# Mutating a nanobody against a bacterial SDR family oxidoreductase

The target is a bacterial SDR family oxidoreductase.

Target sequence: MKKHGKGRIINITSIAAKNGGGVGSIAYAASKGGVSTLTKGLAKDLIEYNILVNAIAPGVISTPFHDKYSTLEQRAKMVEQIPMGREGTPEETVGSILFLASKHANYITGEIIEVNGGQLMS

Starting nanobody sequence: QVQLQESGGGLVQAGGSLRLSCAASGRTFSILTMGWFRKAPGKEREFVAAIELILDTTYYADSVKGRFAFSRDNAKNTVYLQMNSLKPEDTAVYYCVASPYIIIYSGFEELYHYWGQGTQVTVSS

Predicted complex (target, then binder):
Amino acid sequence: MKKHGKGRIINITSIAAKNGGGVGSIAYAASKGGVSTLTKGLAKDLIEYNILVNAIAPGVISTPFHDKYSTLEQRAKMVEQIPMGREGTPEETVGSILFLASKHANYITGEIIEVNGGQLMS
Amino acid sequence: QVQLQESGGGLVQAGGSLRLSCAASGRTFSILTMGWFRKAPGKEREFVAAIELILDTTYYADSVKGRFAFSRDNAKNTVYLQMNSLKPEDTAVYYCVASPYIIIYSGFEELYHYWGQGTQVTVSS
Repeated sequence: MKKHGKGRIINITSIAAKNGGGVGSIAYAASKGGVSTLTKGLAKDLIEYNILVNAIAPGVISTPFHDKYSTLEQRAKMVEQIPMGREGTPEETVGSILFLASKHANYITGEIIEVNGGQLMS
Repeated sequence: QVQLQESGGGLVQAGGSLRLSCAASGRTFSILTMGWFRKAPGKEREFVAAIELILDTTYYADSVKGRFAFSRDNAKNTVYLQMNSLKPEDTAVYYCVASPYIIIYSGFEELYHYWGQGTQVTVSS
């Protein structure tokens, strides 16, 4: 017997999957492109098991590690590309994950939600 | 890589309790779901419980709901399975598992990339 009930998989990809990432980040960007493609493939393969597969694609998110190792100049340049004029916070990615995990997303699979302050609109 | 080390298994009488531990090491920052599967003799592996680490959501197989409780210690990269009111049918090898995916409400073992070596739990009548 196949398993009953609903399942949800939420992958974390990146804006880099679509824009190629920053200078020197080709391997990172390629790997995140792979996650984006995997999301669509798993969505098709797993629908027969009532498993929905989606992803979020964060843009520039402020983290303690990122804050420690970025210059003020580097951050200013990143922020110039963001219509909201700032980096996002880790907490600001949680809402999209909660939505995709909820019953309100029952007709959504294979979707990648951009969480980037308007930096990339697809 | 990620390595998972289980502990806390053993022999216990029916109605008793055990607490399983699973310590993760290696590239643990990539782990977004941790859980437990079990394999009883003559049966297929079955899902027991999991915790999704972003939303801190736990879920349990119907056969253990209300008796087993998940917890974690983020500082030590360790999860725990408190098993209460144990029954002979809980006898199995318990495997700690982990995944780079946020997995909600799925016992699909193929979604779990990392597996421990297992710890034996035996519940006598």

All structures and outcomes here are computed predictions, not experimental measurements.

## 1. F108I and L111V

Would ordering F108I with L111V give a better binder?

No, an equivalent one is predicted, so the starting design stays. Both CDR3 side chains shrink but remain hydrophobic. Neither design docks reliably, which leaves no contacts to compare.

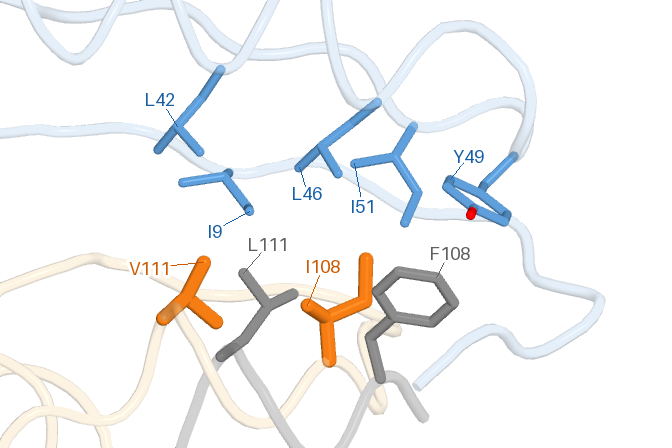
F108I and L111V, with old side chains in gray, new ones in orange, and target Ile9, Leu42, Leu46, Tyr49 and Ile51 in blue. Each close-up shows one of several predicted models, with close polar atoms joined by dashes; some don't hold up in repeat predictions, and the text doesn't count them.

## 2. P100D and Y105G

Can a candidate with P100D and Y105G out-bind the starting design?

Yes, it is predicted to, and it becomes the best design so far. The nanobody now adopts a credible pose, though neither new CDR3 residue steadily contacts the target. Replacing a rigid proline and introducing a flexible glycine may let the loop fit, but their effects cannot be separated.

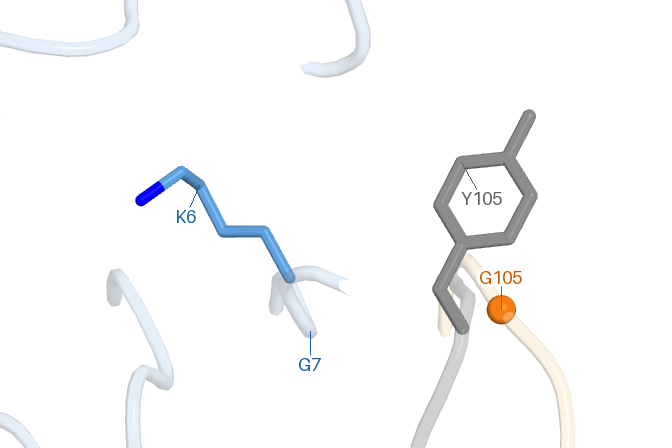
Y105G with target Lys6 and Gly7.

## 3. Y101N

Does Y101N improve affinity?

No, predicted affinity drops, and Tyr101 stays. This CDR3 tyrosine rests against target Ile9 and Leu42, whereas asparagine only grazes target Ile10 and Asn11. Elsewhere, the binder's Arg45 backbone gains a hydrogen bond to target Lys3, and binder Phe108 meets target Ile9. These apparently cannot replace an aromatic ring on a hydrophobic patch.

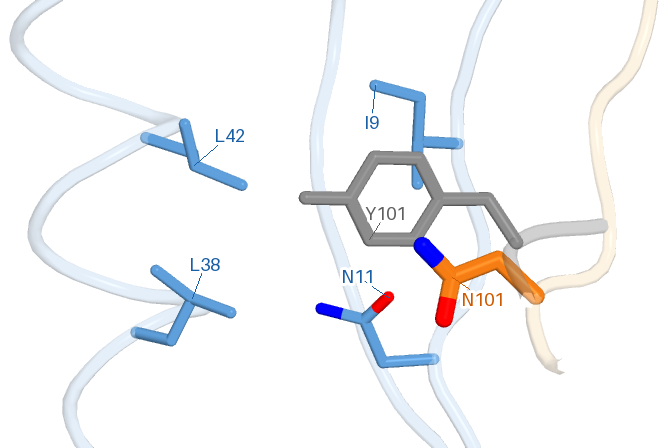
Y101N with target Ile9, Asn11, Leu38 and Leu42.

## 4. I102V

Should you prioritize I102V?

No, modelled binding falls, so Ile102 is kept. Both residues form a backbone hydrogen bond from CDR3 to target Ile10 and pack against it, but only isoleucine also reaches target Ile12 and Ile97. Valine, one carbon smaller, probably underfills this hydrophobic site.

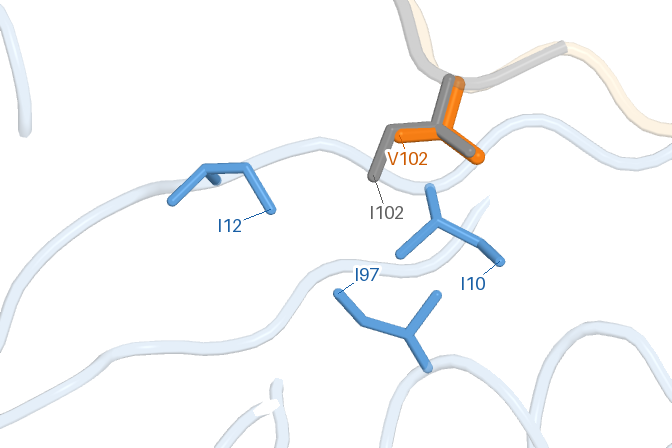
I102V with target Ile10, Ile12 and Ile97.

## 5. L55I and L111Q

Do L55I and L111Q reduce binding?

Yes, predicted binding falls sharply, and both are discarded. Leu55 in CDR2 normally lies against target Ile97 and Leu98, and Leu111 in CDR3 against target Ile9. The candidate has no dependable pose. Altered branching at 55, polarity at 111, or both could spoil these hydrophobic contacts.

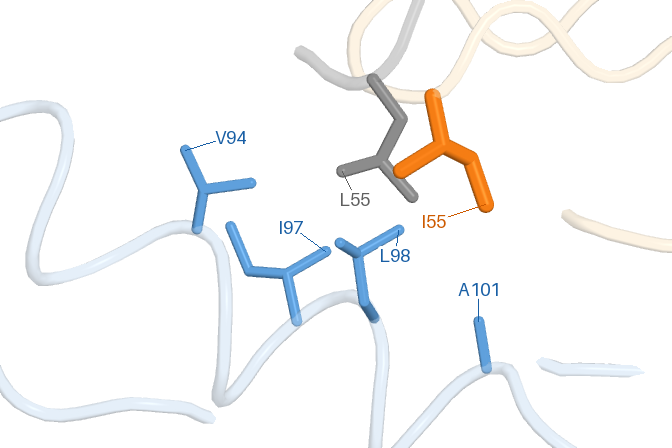
L55I with target Val94, Ile97, Leu98 and Ala101.

## 6. L32S and E110L

Do L32S and E110L raise, lower or preserve binding?

They lower computed binding and are not kept. Leu32 in CDR1 packs against target Ile12, which the small, polar serine hardly reaches. In CDR3, Glu110 brushes target Met1, while leucine finds no lasting partner. Binder Phe108 also shifts from target Gly7 to Tyr49. Lost packing at 32 is a plausible cause, though not an isolated one.

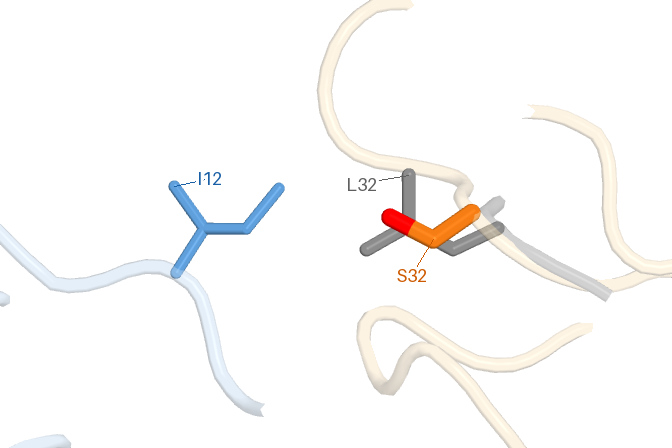
L32S with target Ile12.

## 7. I54R

Would ordering I54R give a better binder than the best design so far?

No, a worse one is expected, and Ile54 stays. This CDR2 residue only skims target Ile97, yet arginine leaves the docking uncertain. So light a contact explains little, although a long, charged side chain may sit poorly beside this hydrophobic surface.

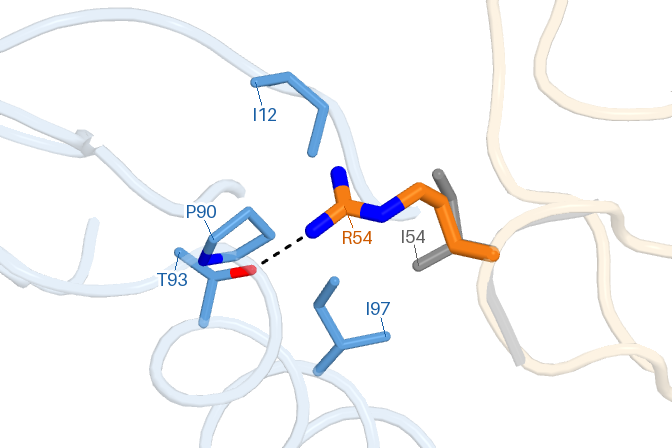
I54R with target Ile12, Pro90, Thr93 and Ile97.

## 8. I103R

Can the I103R candidate out-bind the best design so far?

No, it is predicted to fall far short and is set aside. Ile103 in CDR3 lightly touches target Arg8, and the candidate has no reliable placement. Repulsion between the two arginines is one possible reason.

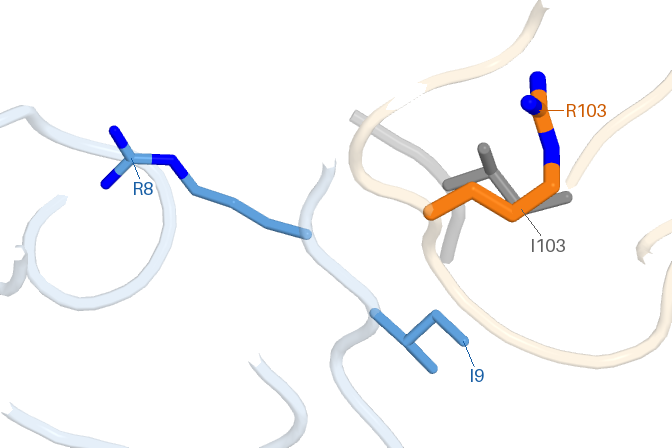
I103R laid onto the earlier design's pose, with target Arg8 and Ile9.

## 9. E52D and F108L

Do E52D and F108L improve affinity?

Yes, predicted affinity improves, and both are carried forward. Neither acidic residue at CDR2 position 52 holds a target contact. In CDR3, Phe108 lies against target Gly7 and Ile51, while leucine retains only Ile51. Binder Ile104 also loses its packing against target Ala101. These contacts do not explain the gain, and neither mutation can be credited alone.

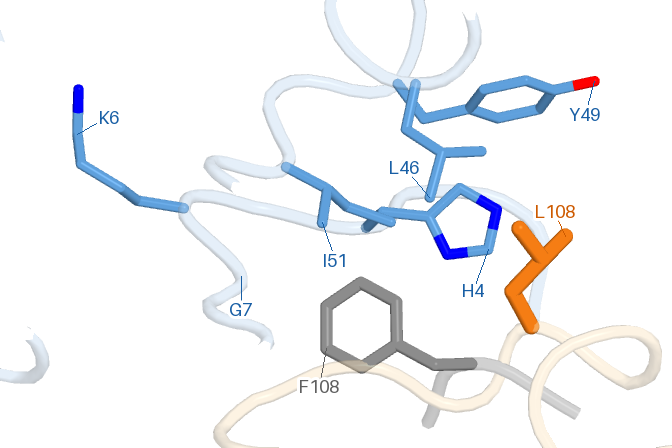
F108L with target Gly7, Leu46, Tyr49 and Ile51.

## 10. S106T

Does S106T deserve priority when choosing binders to make?

Yes, modelled binding rises, making this the best design so far. Ser106 in CDR3 just reaches target Ile51, whereas threonine nestles against both target Gly7 and Ile51. Its extra methyl group probably fills a small gap while the hydroxyl is retained.

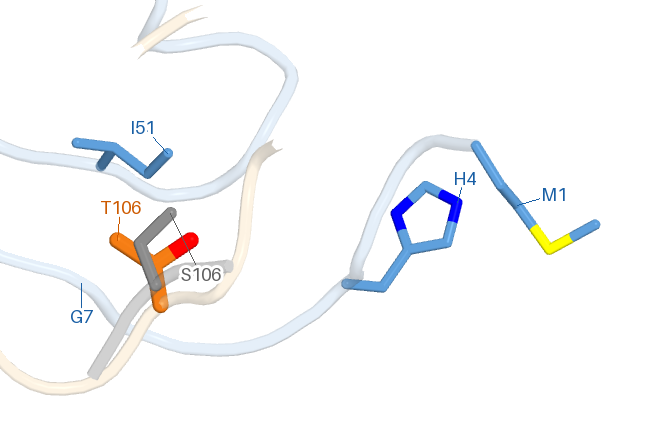
S106T with target Met1, His4, Gly7 and Ile51.

## 11. I104E and L108A

Do I104E and L108A reduce binding?

Yes, computed binding drops steeply, so neither is kept. Beforehand, binder Ile104 shares a backbone hydrogen bond with target Arg8, and binder Leu108 grazes target Leu46, Tyr49 and Ile51. Afterward, no convincing pose emerges. Adding charge beside the paired backbones, trimming the leucine, or both may unsettle CDR3.

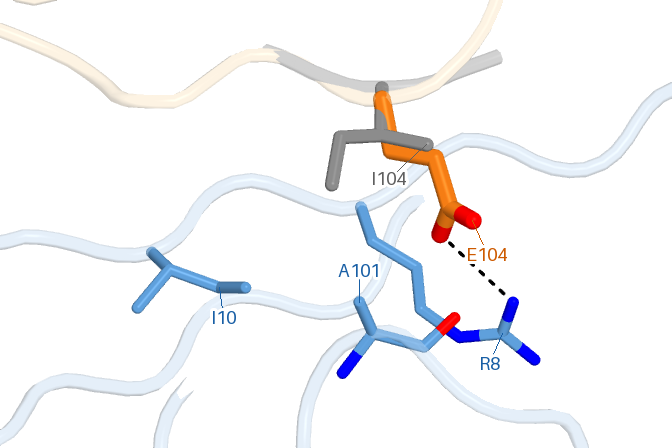
I104E with target Arg8, Ile10 and Ala101.

## 12. D56G and E110R

Do D56G and E110R raise, lower or preserve binding?

They roughly preserve predicted binding, and the best design so far is unchanged. CDR2 position 56 has no steady target partner either way. Binder Glu110 has none either, but arginine forms a salt bridge with target Asp45, and binder Leu108 gains packing against target Tyr49. The cost of shedding water from the charges may offset the new contacts.

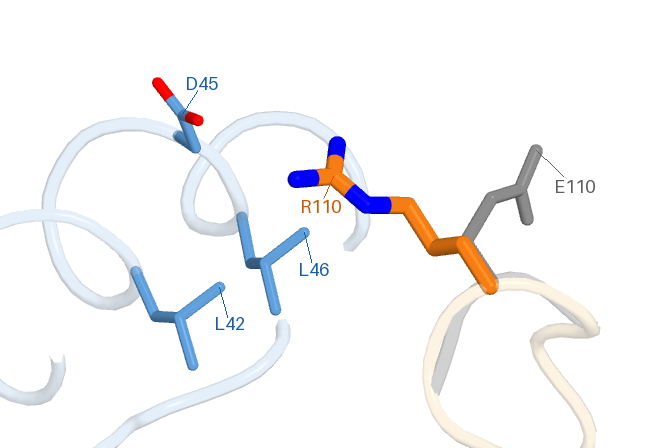
E110R with target Leu42, Asp45 and Leu46.

## 13. I104P

Would ordering I104P give a better binder?

No, a far worse one is predicted, so Ile104 remains. Its backbone bonds to that of Arg8 in a target strand, and with proline the nanobody cannot be placed confidently. Proline lacks an amide hydrogen and restricts backbone shape, so it likely disrupts this pairing.

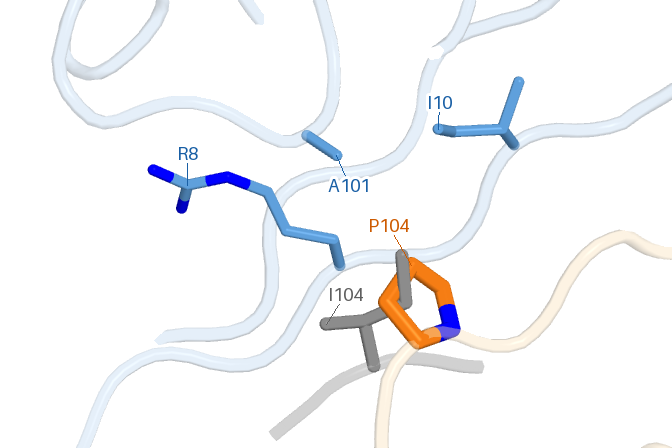
I104P with target Arg8, Ile10 and Ala101.

## 14. L111K

Can the L111K candidate out-bind the best design so far?

No, its expected binding is much weaker, and Leu111 stays. The leucine covers target Ile9, while lysine leaves no trustworthy pose. A charge is probably costly on this hydrophobic spot, consistent with the loss when polar L111Q accompanies L55I.

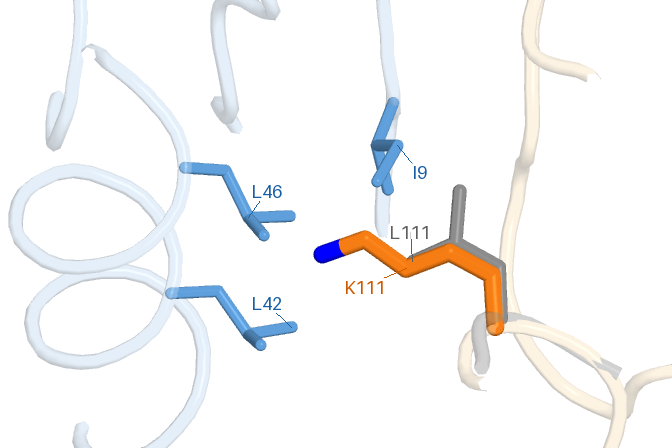
L111K laid onto the earlier design's pose, with target Ile9, Leu42 and Leu46.

## 15. L55P and Y101H

Do L55P and Y101H improve affinity?

No, predicted affinity drops greatly, and both are rejected. Proline at binder position 55 keeps target Leu98 but loses Ile97. Binder Tyr101 spans target Ile9, Asn11, Leu38 and Leu42, whereas histidine keeps Ile9 and hydrogen-bonds to Asn11 but loses both leucines. Binder Ile54 gains target Val94, yet lost hydrophobic packing at one or both mutated sites seems to outweigh the gains.

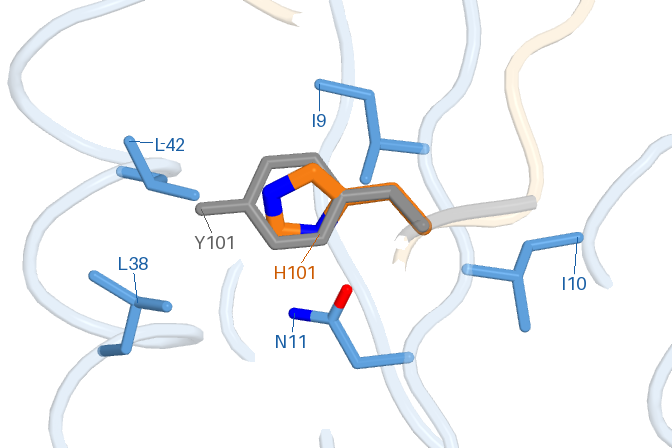
Y101H with target Ile9, Asn11, Leu38 and Leu42.

## 16. L55F and I104W

Should you prioritize L55F with I104W?

No, modelled binding falls heavily, and neither is adopted. Binder Leu55 fits against target Ile97 and Leu98, and binder Ile104 pairs with the backbone of target Arg8. With both aromatic replacements, docking becomes unreliable. Either ring may be too bulky for its site.

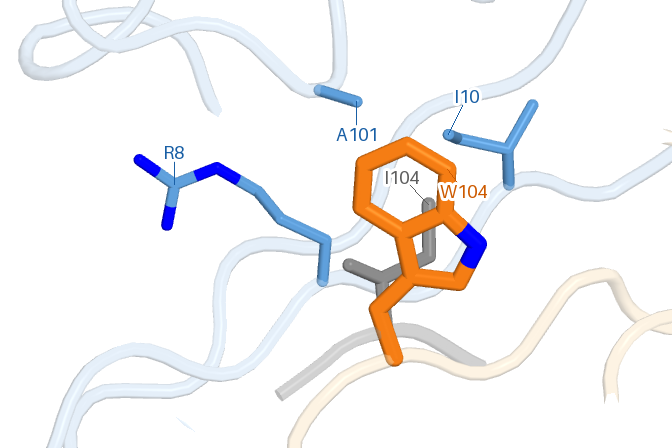
I104W with target Arg8, Ile10 and Ala101.

## The final design and what the target wants

The overall best is candidate 10, carrying E52D, P100D, Y105G, S106T and F108L. It is predicted to bind far better than the start, with moderate confidence in its interface.

Final sequence: QVQLQESGGGLVQAGGSLRLSCAASGRTFSILTMGWFRKAPGKEREFVAAIDLILDTTYYADSVKGRFAFSRDNAKNTVYLQMNSLKPEDTAVYYCVASDYIIIGTGLEELYHYWGQGTQVTVSS

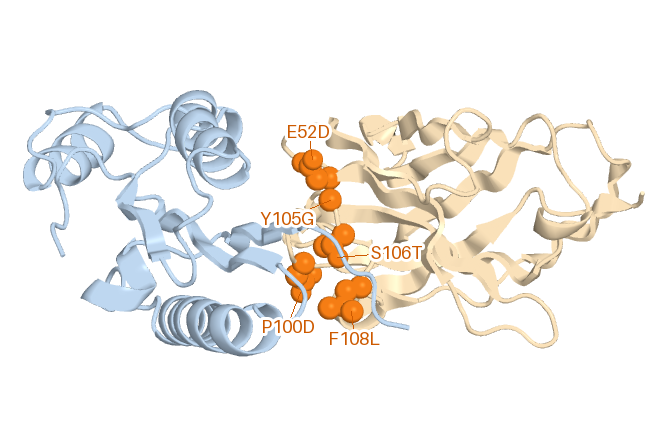
The final complex, with the target in pale blue, the binder in pale orange and side chains that differ from the start as orange spheres.

The predictions favor a CDR3 that pairs with a target strand, with binder Ile102 and Ile104 bonding to the backbone of target Ile10 and Arg8, respectively. Around it, they favor well-fitted hydrophobic packing. Binder Tyr101 lays a large ring across target Ile9, Asn11, Leu38 and Leu42, Ile102 reaches target Ile97, and Thr106 sets a small, branched side chain against target Gly7 and Ile51. Binder Leu32 covers target Ile12, Leu55 covers target Ile97 and Leu98, and Leu111 covers target Ile9.

The predictions disfavor smaller side chains at binder positions 101 and 102, positive charge at 54, 103 and 111, and proline at 104. Paired mutations also caution, less directly, against replacing Leu32 or Leu55 and against charge or bulk at 104. An added hydrogen bond or salt bridge is no guarantee of better predicted binding.